# A minibinder against the sheet of a Vibrio DUF5675 protein

The target was a DUF5675 domain-containing protein from Vibrio algivorus: MPELPVYHLKRRYFGFGTFSDWYDVQGNLICNTVEQPWNNNEVGASCVKEGVYVISPFDSPSHGDVYILSAPQLGVTKTPEEGGTRSLCEIHVANTPSELKGCIAPGESFGVVNNQWAVVSSQKAFDKLKELLDNKPAILVIGKA

The starting binder had 78 residues: MTKKEQVQELLKEIESHGFEVEKRKKVTGDIYIATNKPKDIDILILLSNDDKINAPSSADPFPYVDIETEEIIKRFLN

Folding the sequences together gives this model.
């Protein structure tokens, strides 16, 4: 049985966004991330629930070659046709919470962009993350820091 | 007092309220992550390269940008 590599997303919740550290199992910090604030799992307006996700390569109509979250037990499916409460929750390039609708954006650090707390160097961080993930699925454990 | 010195005084005040502080030096400036797990409060502090202090708190809905350290103390620690 193949074992998927495990990563941990350690969230800090703010009223304007959710800011996280992405760790491997050795405790190495891989990148930072930004998400929308928690808003009661509201479609388009909230980060997703905490829990254990499978992330996998996905060809996003809007964002190209990205990763997508799946946890059917938490109501998160890849596509709307699979019937989840949430769907099309991707990991993709972006900087600010206002650019996101339930997706996760990686960055090389936290910063301020357009008067918003944000991640910076998102493309560079995402390229490194995709290289590490090697176009294969992984487990992402999303929880509070 | 320089902005750097102001941030150092702010960090002393934050630590006196039971926060643990991690420093990160990044291309965006100096970043400090202050955590108080018993109170469930996080503060992200950026002293940017243009000497602006940005210090949102999880206890306050506003993303304070270019804020004075006395205001941070007043809002977050009192």
């Amino acid at each position: 049985m193949p074992e998927l590599p495990v990563y941990h997303l350690k969230r800090r919740y703010f009223g304007f966004g959710t800011f996280s550290d992405w760790y491997d199992v050795q405790g190495n910090l891989i990148c930072n991330t930004v998400e929308q604030p928690w808003n009661n799992n509201e479609v388009g307006a909230s980060c997703v629930k905490e829990g254990v996700y499978v992330i996998s390569p996905f060809d996003s109509p809007s964002h190209g070659d990205v990763y997508i979250l799946s946890a059917p037990q938490l109501g998160v499916t890849k596509t709307p046709e699979e019937g989840g409460t949430r769907s099309l929750c991707e990991i993709h390039v972006a900087n600010t919470p206002s650019e996101l609708k339930g997706c996760i954006a990686p960055g090389e650090s936290f910063g301020v962009v357009n008067n918003q707390w944000a991640v910076v160097s998102s493309q560079k961080a995402f390229d490194k993350l995709k290289e590490l993930l090697d176009n294969k699925p992984a487990i992402l454990v999303i929880g509070k820091a | 007092m320089t902005k750097k010195e102001q941030v150092q005084e702010l960090l002393k005040e934050i630590e006196s309220h039971g926060f643990e502080v991690e420093k990160r030096k990044k291309v965006t400036g100096d970043i400090y992550i202050a955590t108080n797990k018993p109170k469930d409060i996080d503060i992200l502090i950026l002293l940017s390269n243009d000497d602006k202090i940005n210090a949102p708190s999880s206890a306050d809905p506003f993303p304070y940008v270019d804020i004075e350290t006395e205001e941070i103390i007043k809002r977050f620690l009192n």

The site lay mostly on target strands. It included an aromatic patch of F14, F19, F110 and W117, with V112 and the loop residue F16 alongside, and the charged side chains R12, D21 and K144. The binder covered it with four strands and their loops.

All structures and binding effects here were computed with a model, and none was measured. Each step made one or more replacements in the parent sequence, the best design up to that point, and was compared with it.

## The polar contacts and a nearby loop

In step 1, K26->E was predicted to be advantageous, and it entered the parent sequence. On the binder's first strand, lysine and glutamate both lay against target S109, while binder V65 eased away from target V112. The charge reversal produced no new salt bridge, so the contacts left the gain unexplained.

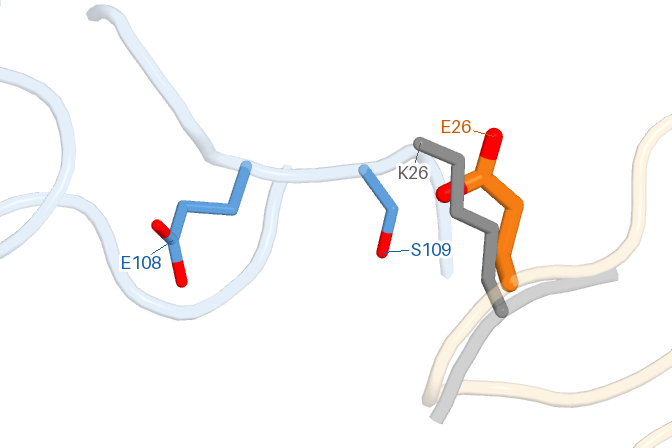
K26->E near target E108 and S109, with the old side chain in gray, the new one in orange and target residues in blue. Here and below, any dashes link polar atoms that lie close in one sampled model; the description keeps to bonds found in a majority of the models.

Step 2 tried D42->E, and predicted binding was greatly reduced. The aspartate, on the binder's third strand, had rested against target R12. With glutamate, the model could not place the binder with any confidence. The charge was the same and the side chain only one methylene longer, which suggested that precise geometry mattered here.

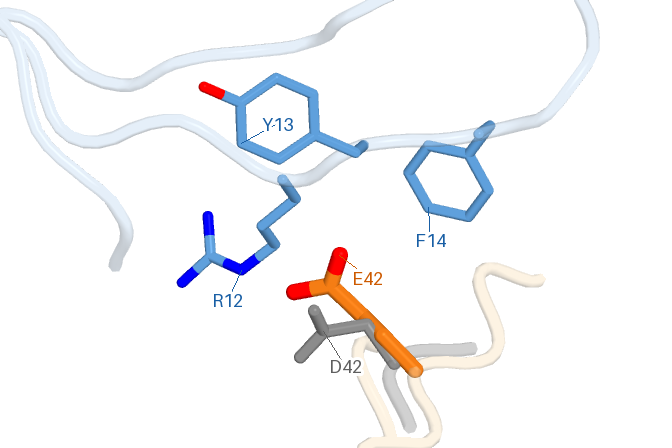
D42->E with target R12, Y13 and F14, the variant laid onto the earlier design's pose.

F62->K, in step 3, was expected to give a weaker binder. This loop phenylalanine had made no consistent contact with the target, and the lysine only grazed target F16. The interface offered little explanation, although the ring may have supported the binder's own loop.

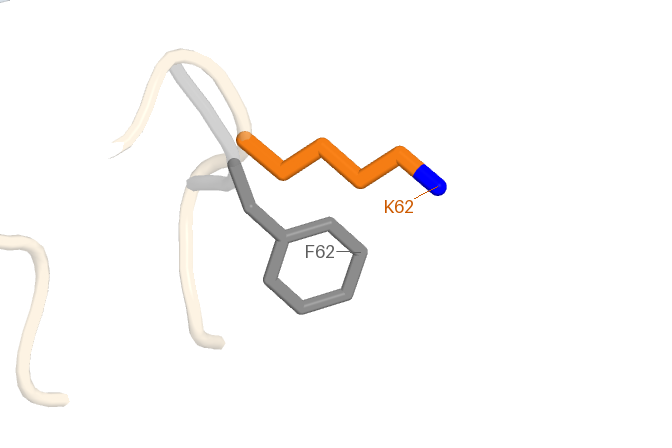
F62->K, with no target residue close enough to be drawn.

Step 4, D40->H, was predicted to be highly damaging. On the third strand, D40 had formed a salt bridge with target K144, whereas histidine found no lasting partner. Histidine is mostly uncharged at neutral pH, so the loss probably reflected the missing negative charge opposite the lysine.

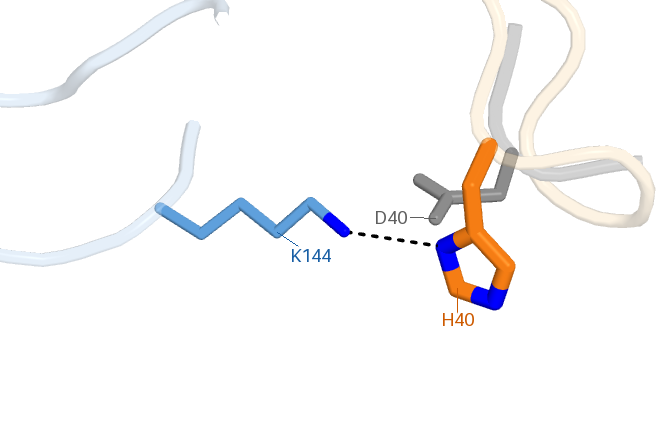
D40->H with target K144.

## The aromatic patch and its borders

With V65->T in step 5, predicted binding was improved, and the replacement was kept. The loop valine had only brushed target V112, N115 and W117. Threonine settled against V112 and N115, and binder L46 also reached V112. Threonine has nearly the shape of valine but carries a hydroxyl, which plausibly suited a border between hydrophobic and polar surface.

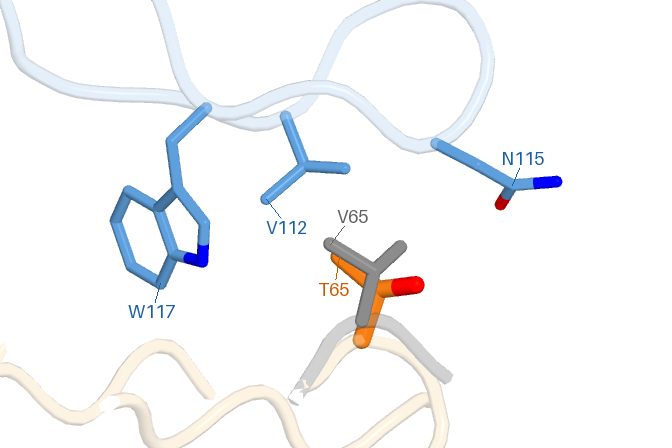
V65->T with target V112, N115 and W117.

After L44->F in step 6, the design was less likely to bind, by the model. Leucine, on the third strand, had contacted target F14, F110 and W117. Phenylalanine extended this to target R12 and F19, and binder D42 formed a salt bridge with R12.

Elsewhere, however, binder T28 lost its hydrogen bond to the target F110 backbone and its contact with G111, and binder E26 left target S109. In this parent sequence, the wider coverage apparently did not make up for the rearrangement.

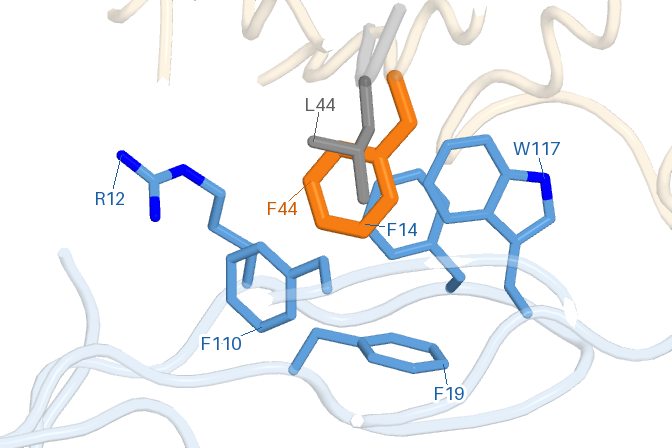
L44->F with target R12, F14, F19, F110 and W117.

Step 7 combined D42->G + L46->F and was expected to yield a much weaker binder. The pose shifted. G42 made a backbone-to-backbone hydrogen bond with target Y13 in place of the aspartate's contact with R12, which now paired with binder E22. Further along the third strand, L46 had touched target G111, V112 and W117, but F46 kept only W117. Binder E26 and T28 also lost their holds.

Neither replacement could be blamed alone, although step 2 made the loss of D42 a reasonable suspect.

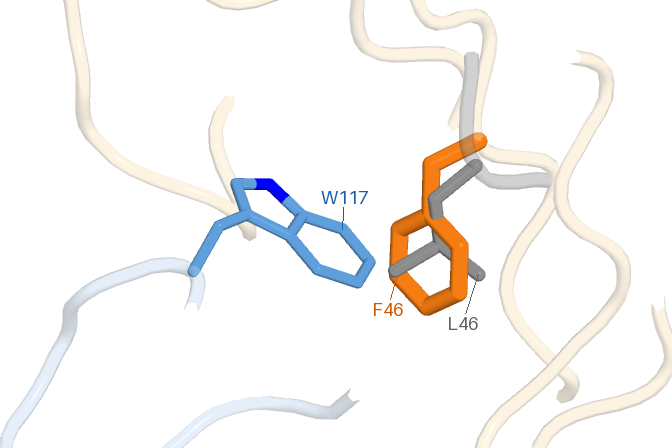
L46->F with target W117, the old binder laid onto the new pose.

For step 8, P56->A was predicted to be advantageous and was carried forward. On the fourth strand, proline had lain against target F16 and W117. Alanine retained both and added F14. Proline constrains the backbone and lacks an amide hydrogen, so alanine may have let the strand sit more comfortably against these rings.

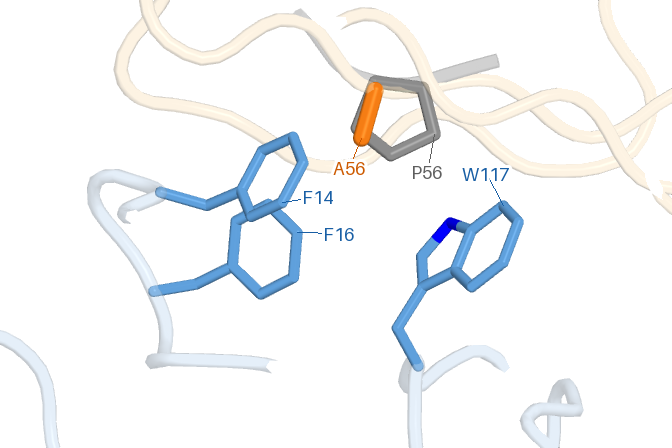
P56->A with target F14, F16 and W117.

Predicted binding was sharply reduced by S58->E in step 9. The small loop serine had rested on target F14. Glutamate kept that contact, reached target Y13 and formed a salt bridge with target K144, the partner of binder D40. These additions looked attractive, but the position may have had too little room for a longer side chain.

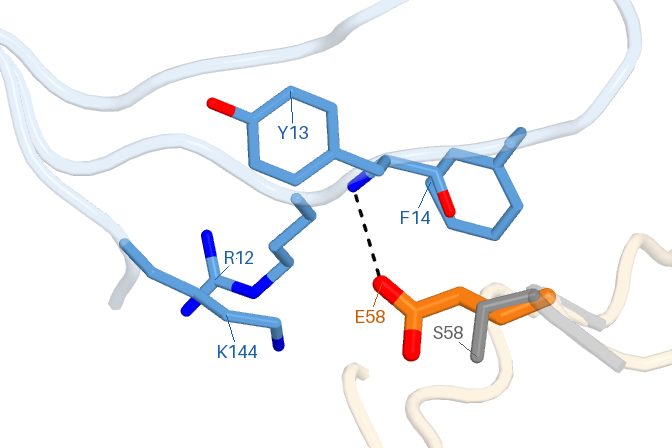
S58->E with target R12, Y13, F14 and K144.

Step 10 paired L44->F + L46->F. The design was expected to be a stronger binder and became the parent sequence. L44 had been touching target F14 and W117, and F44 added R12, F19 and F110. Position 46 exchanged target G111 for V112 while keeping W117. Binder D42 formed a salt bridge with R12, binder I33 reached F110, and binder E26 moved from target S109 to V120.

Binder T28 lost its contacts just as in step 6, so that loss did not itself rule out a predicted gain. Two neighboring rings may have fitted the aromatic patch better than one. However, A56 had also arrived since step 6, and L46->F was never tried alone, so the credit belonged to the pair in this background.

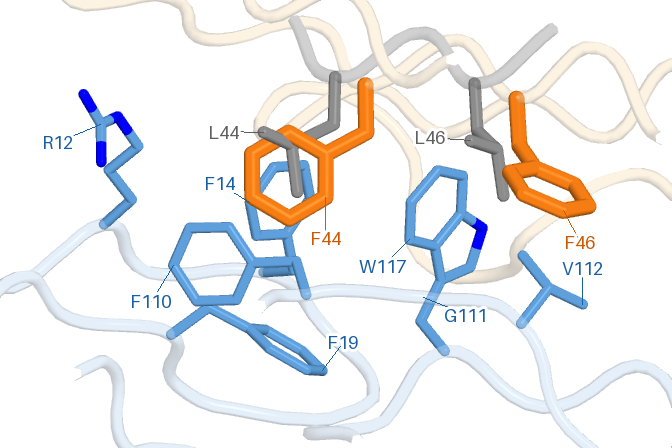
L44->F + L46->F with target R12, F14, F19, F110, G111, V112 and W117.

## Strands and loops around the patch

R24->A, in step 11, left the design far less likely to bind, by the model. This first-strand arginine had formed a salt bridge with target D21, despite lying near the like charge of target R12. Alanine made no stable contact. Binder E22 and V27 found new partners on the target, while binder E26 lost V120. A methyl group was presumably too short and nonpolar to hold this edge.

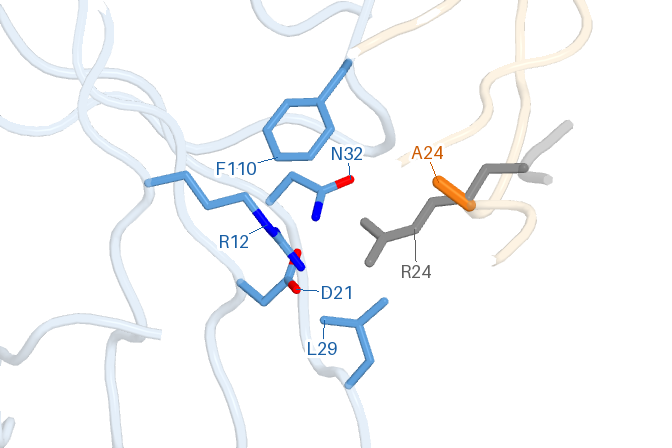
R24->A with target R12, D21, L29, N32 and F110.

In step 12, P61->R left predicted binding essentially unchanged and was not adopted. Both side chains only skimmed target G15 and F16. This loop position seemed too peripheral for even a large change in size and charge to matter.

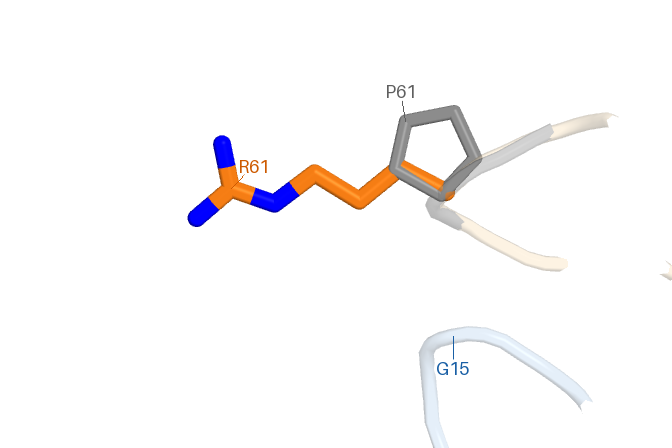
P61->R with target G15.

The pair I31->F + P63->Q, in step 13, was predicted to be damaging. On the second strand, I31 had contacted target F110, and phenylalanine spread onto G111 and W117 as well. In the loop, Q63 kept the proline's contact with target F16, touched W117 and hydrogen-bonded to its backbone.

Despite these and other additions, binder F44 lost target R12 and F110. The new ring may have competed with F44 for space, but this step alone could not separate the two replacements.

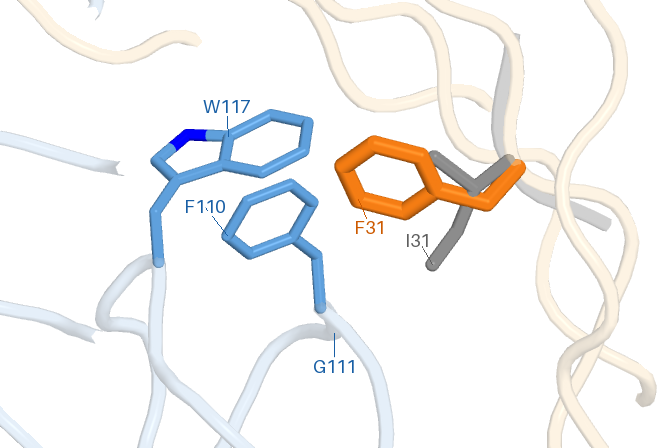
I31->F with target F110, G111 and W117.

Step 14 made P63->Q alone, which was predicted to be tolerated, with no clear gain, so the parent sequence kept its proline. Glutamine again touched target F16 and W117 and bonded to the W117 backbone. Such a bond may do little more than replace one to water. The result pointed to I31->F, alone or in combination, as the source of the loss in step 13.

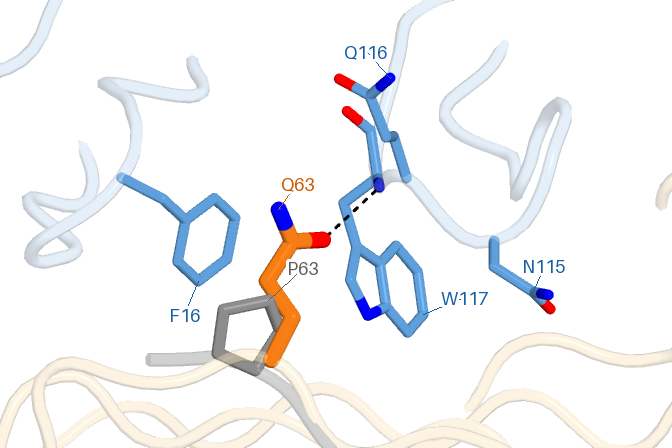
P63->Q with target F16, N115, Q116 and W117.

Predicted binding was about the same after F44->M in step 15, and F44 stayed. Methionine preserved the contacts with target F14, F19 and W117 but gave up R12 and F110. With F46 beside it, a flexible hydrophobic side chain apparently filled this space well enough, so two rings were not essential.

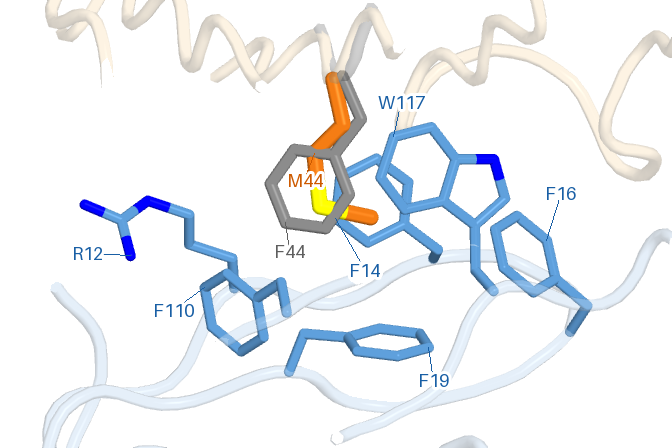
F44->M with target R12, F14, F16, F19, F110 and W117.

## The flanks near target F14 and F110

Step 16, S58->Y, was expected to produce a weaker binder. Serine had sat against target F14, whereas the much larger tyrosine made only glancing contact with Y13 and F14. Binder P63 gained target W117. As with glutamate in step 9, extra size seemed poorly suited to this loop position.

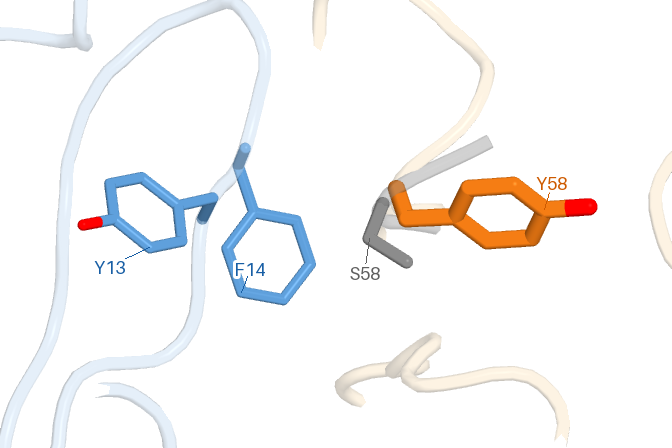
S58->Y with target Y13 and F14.

R24->Q was predicted to be tolerated in step 17, but brought no clear benefit and was not kept. The salt bridge to target D21 disappeared, as did the close approach to R12. Glutamine instead hydrogen-bonded to target N32 and the F110 backbone, and lay against S109. Taken with step 11, this suggested that position 24 needed reach and polar partners, though not necessarily a positive charge.

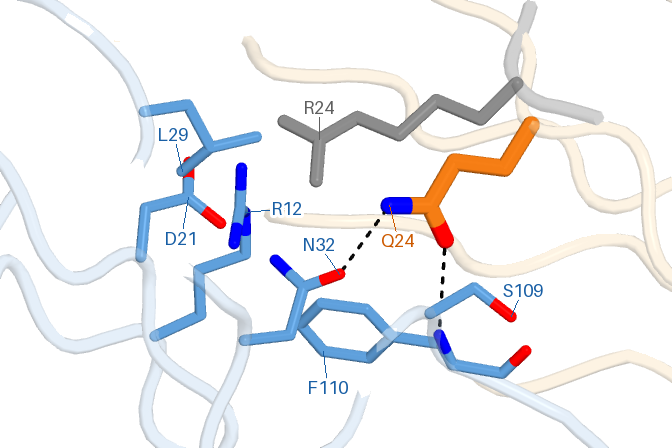
R24->Q with target R12, D21, L29, N32, S109 and F110.

With S58->F in step 18, the design was much less likely to bind, by the model. Phenylalanine contacted target Y13 and lost the serine's contact with F14, although binder A56 and P63 gained target W117. Acidic and aromatic replacements had all fared worse than serine here, which pointed to size as a shared problem. The contacts did not clearly explain why tyrosine cost less.

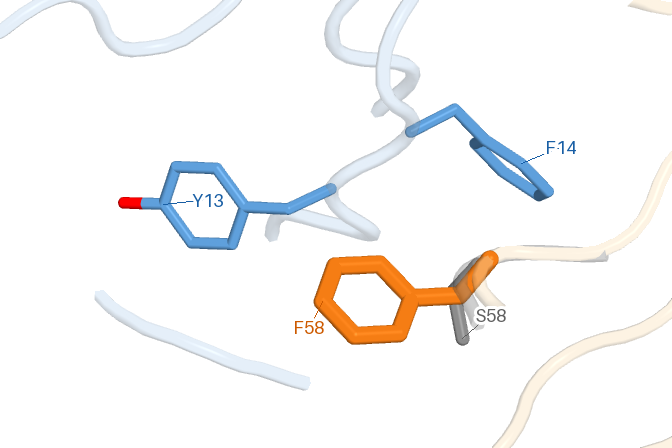
S58->F with target Y13 and F14.

Step 19 introduced I31->P, and predicted binding was heavily reduced. Proline did not maintain the isoleucine's contact with target F110. Binder E26 and T65 also lost target V120 and N115, while binder A56 and P63 gained W117. Proline removes a backbone hydrogen-bond donor and may have distorted the second strand, besides leaving F110 less covered.

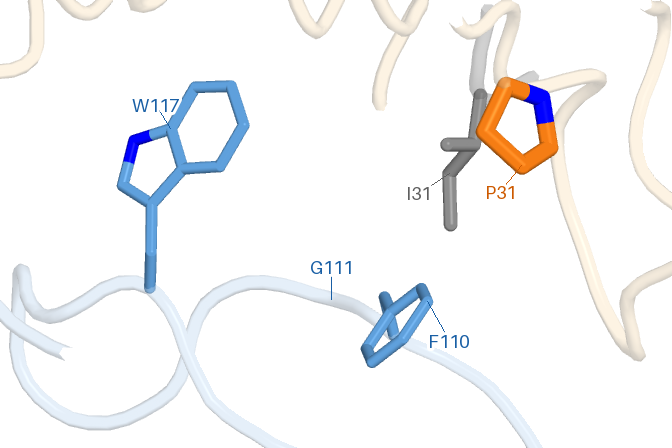
I31->P with target F110, G111 and W117.

## What the target wants from a binder

The best design overall came from step 10 and carried K26->E + L44->F + L46->F + P56->A + V65->T. It was expected to be a much stronger binder than the starting design, and its interface was predicted with confidence.

Its sequence was: MTKKEQVQELLKEIESHGFEVEKRKEVTGDIYIATNKPKDIDIFIFLSNDDKINAASSADPFPYTDIETEEIIKRFLN

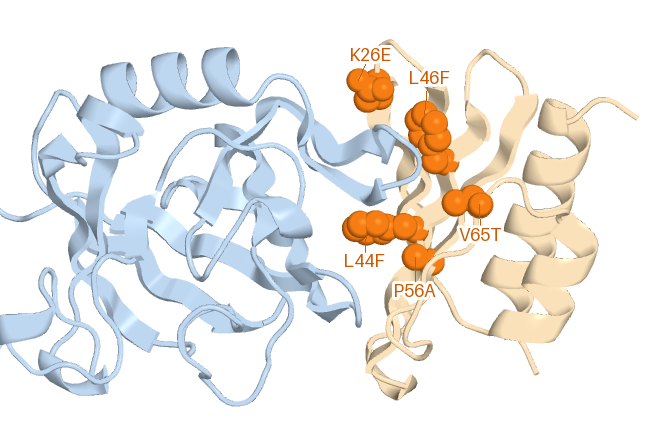
The whole final complex, with the target in pale blue, the binder in pale orange and the side chains that differ from the start as orange spheres.

The predictions favored a hydrophobic center over the target's aromatic patch. Binder positions 44 and 46 carried it, with phenylalanine at 46 and either phenylalanine or methionine at 44. Around them, the model preferred isoleucine at 31 against target F110, alanine at 56 against target F14 and F16, and threonine at 65 beside target N115.

At the polar edges, the predictions favored binder D40 opposite target K144 and binder D42 opposite target R12. Position 24 needed a long polar side chain, either arginine or glutamine, and glutamate was preferred to lysine at 26. Positions 61 and 63 each accepted the polar replacement tried there.

The predictions argued against enlarging binder S58, putting proline or phenylalanine at 31, trimming 24 to alanine, or replacing either aspartate. They also argued against lysine at 62 and against introducing F44 without its accompanying replacements. Extra contacts alone were a poor guide, since several designs gained them and were still predicted to bind more weakly.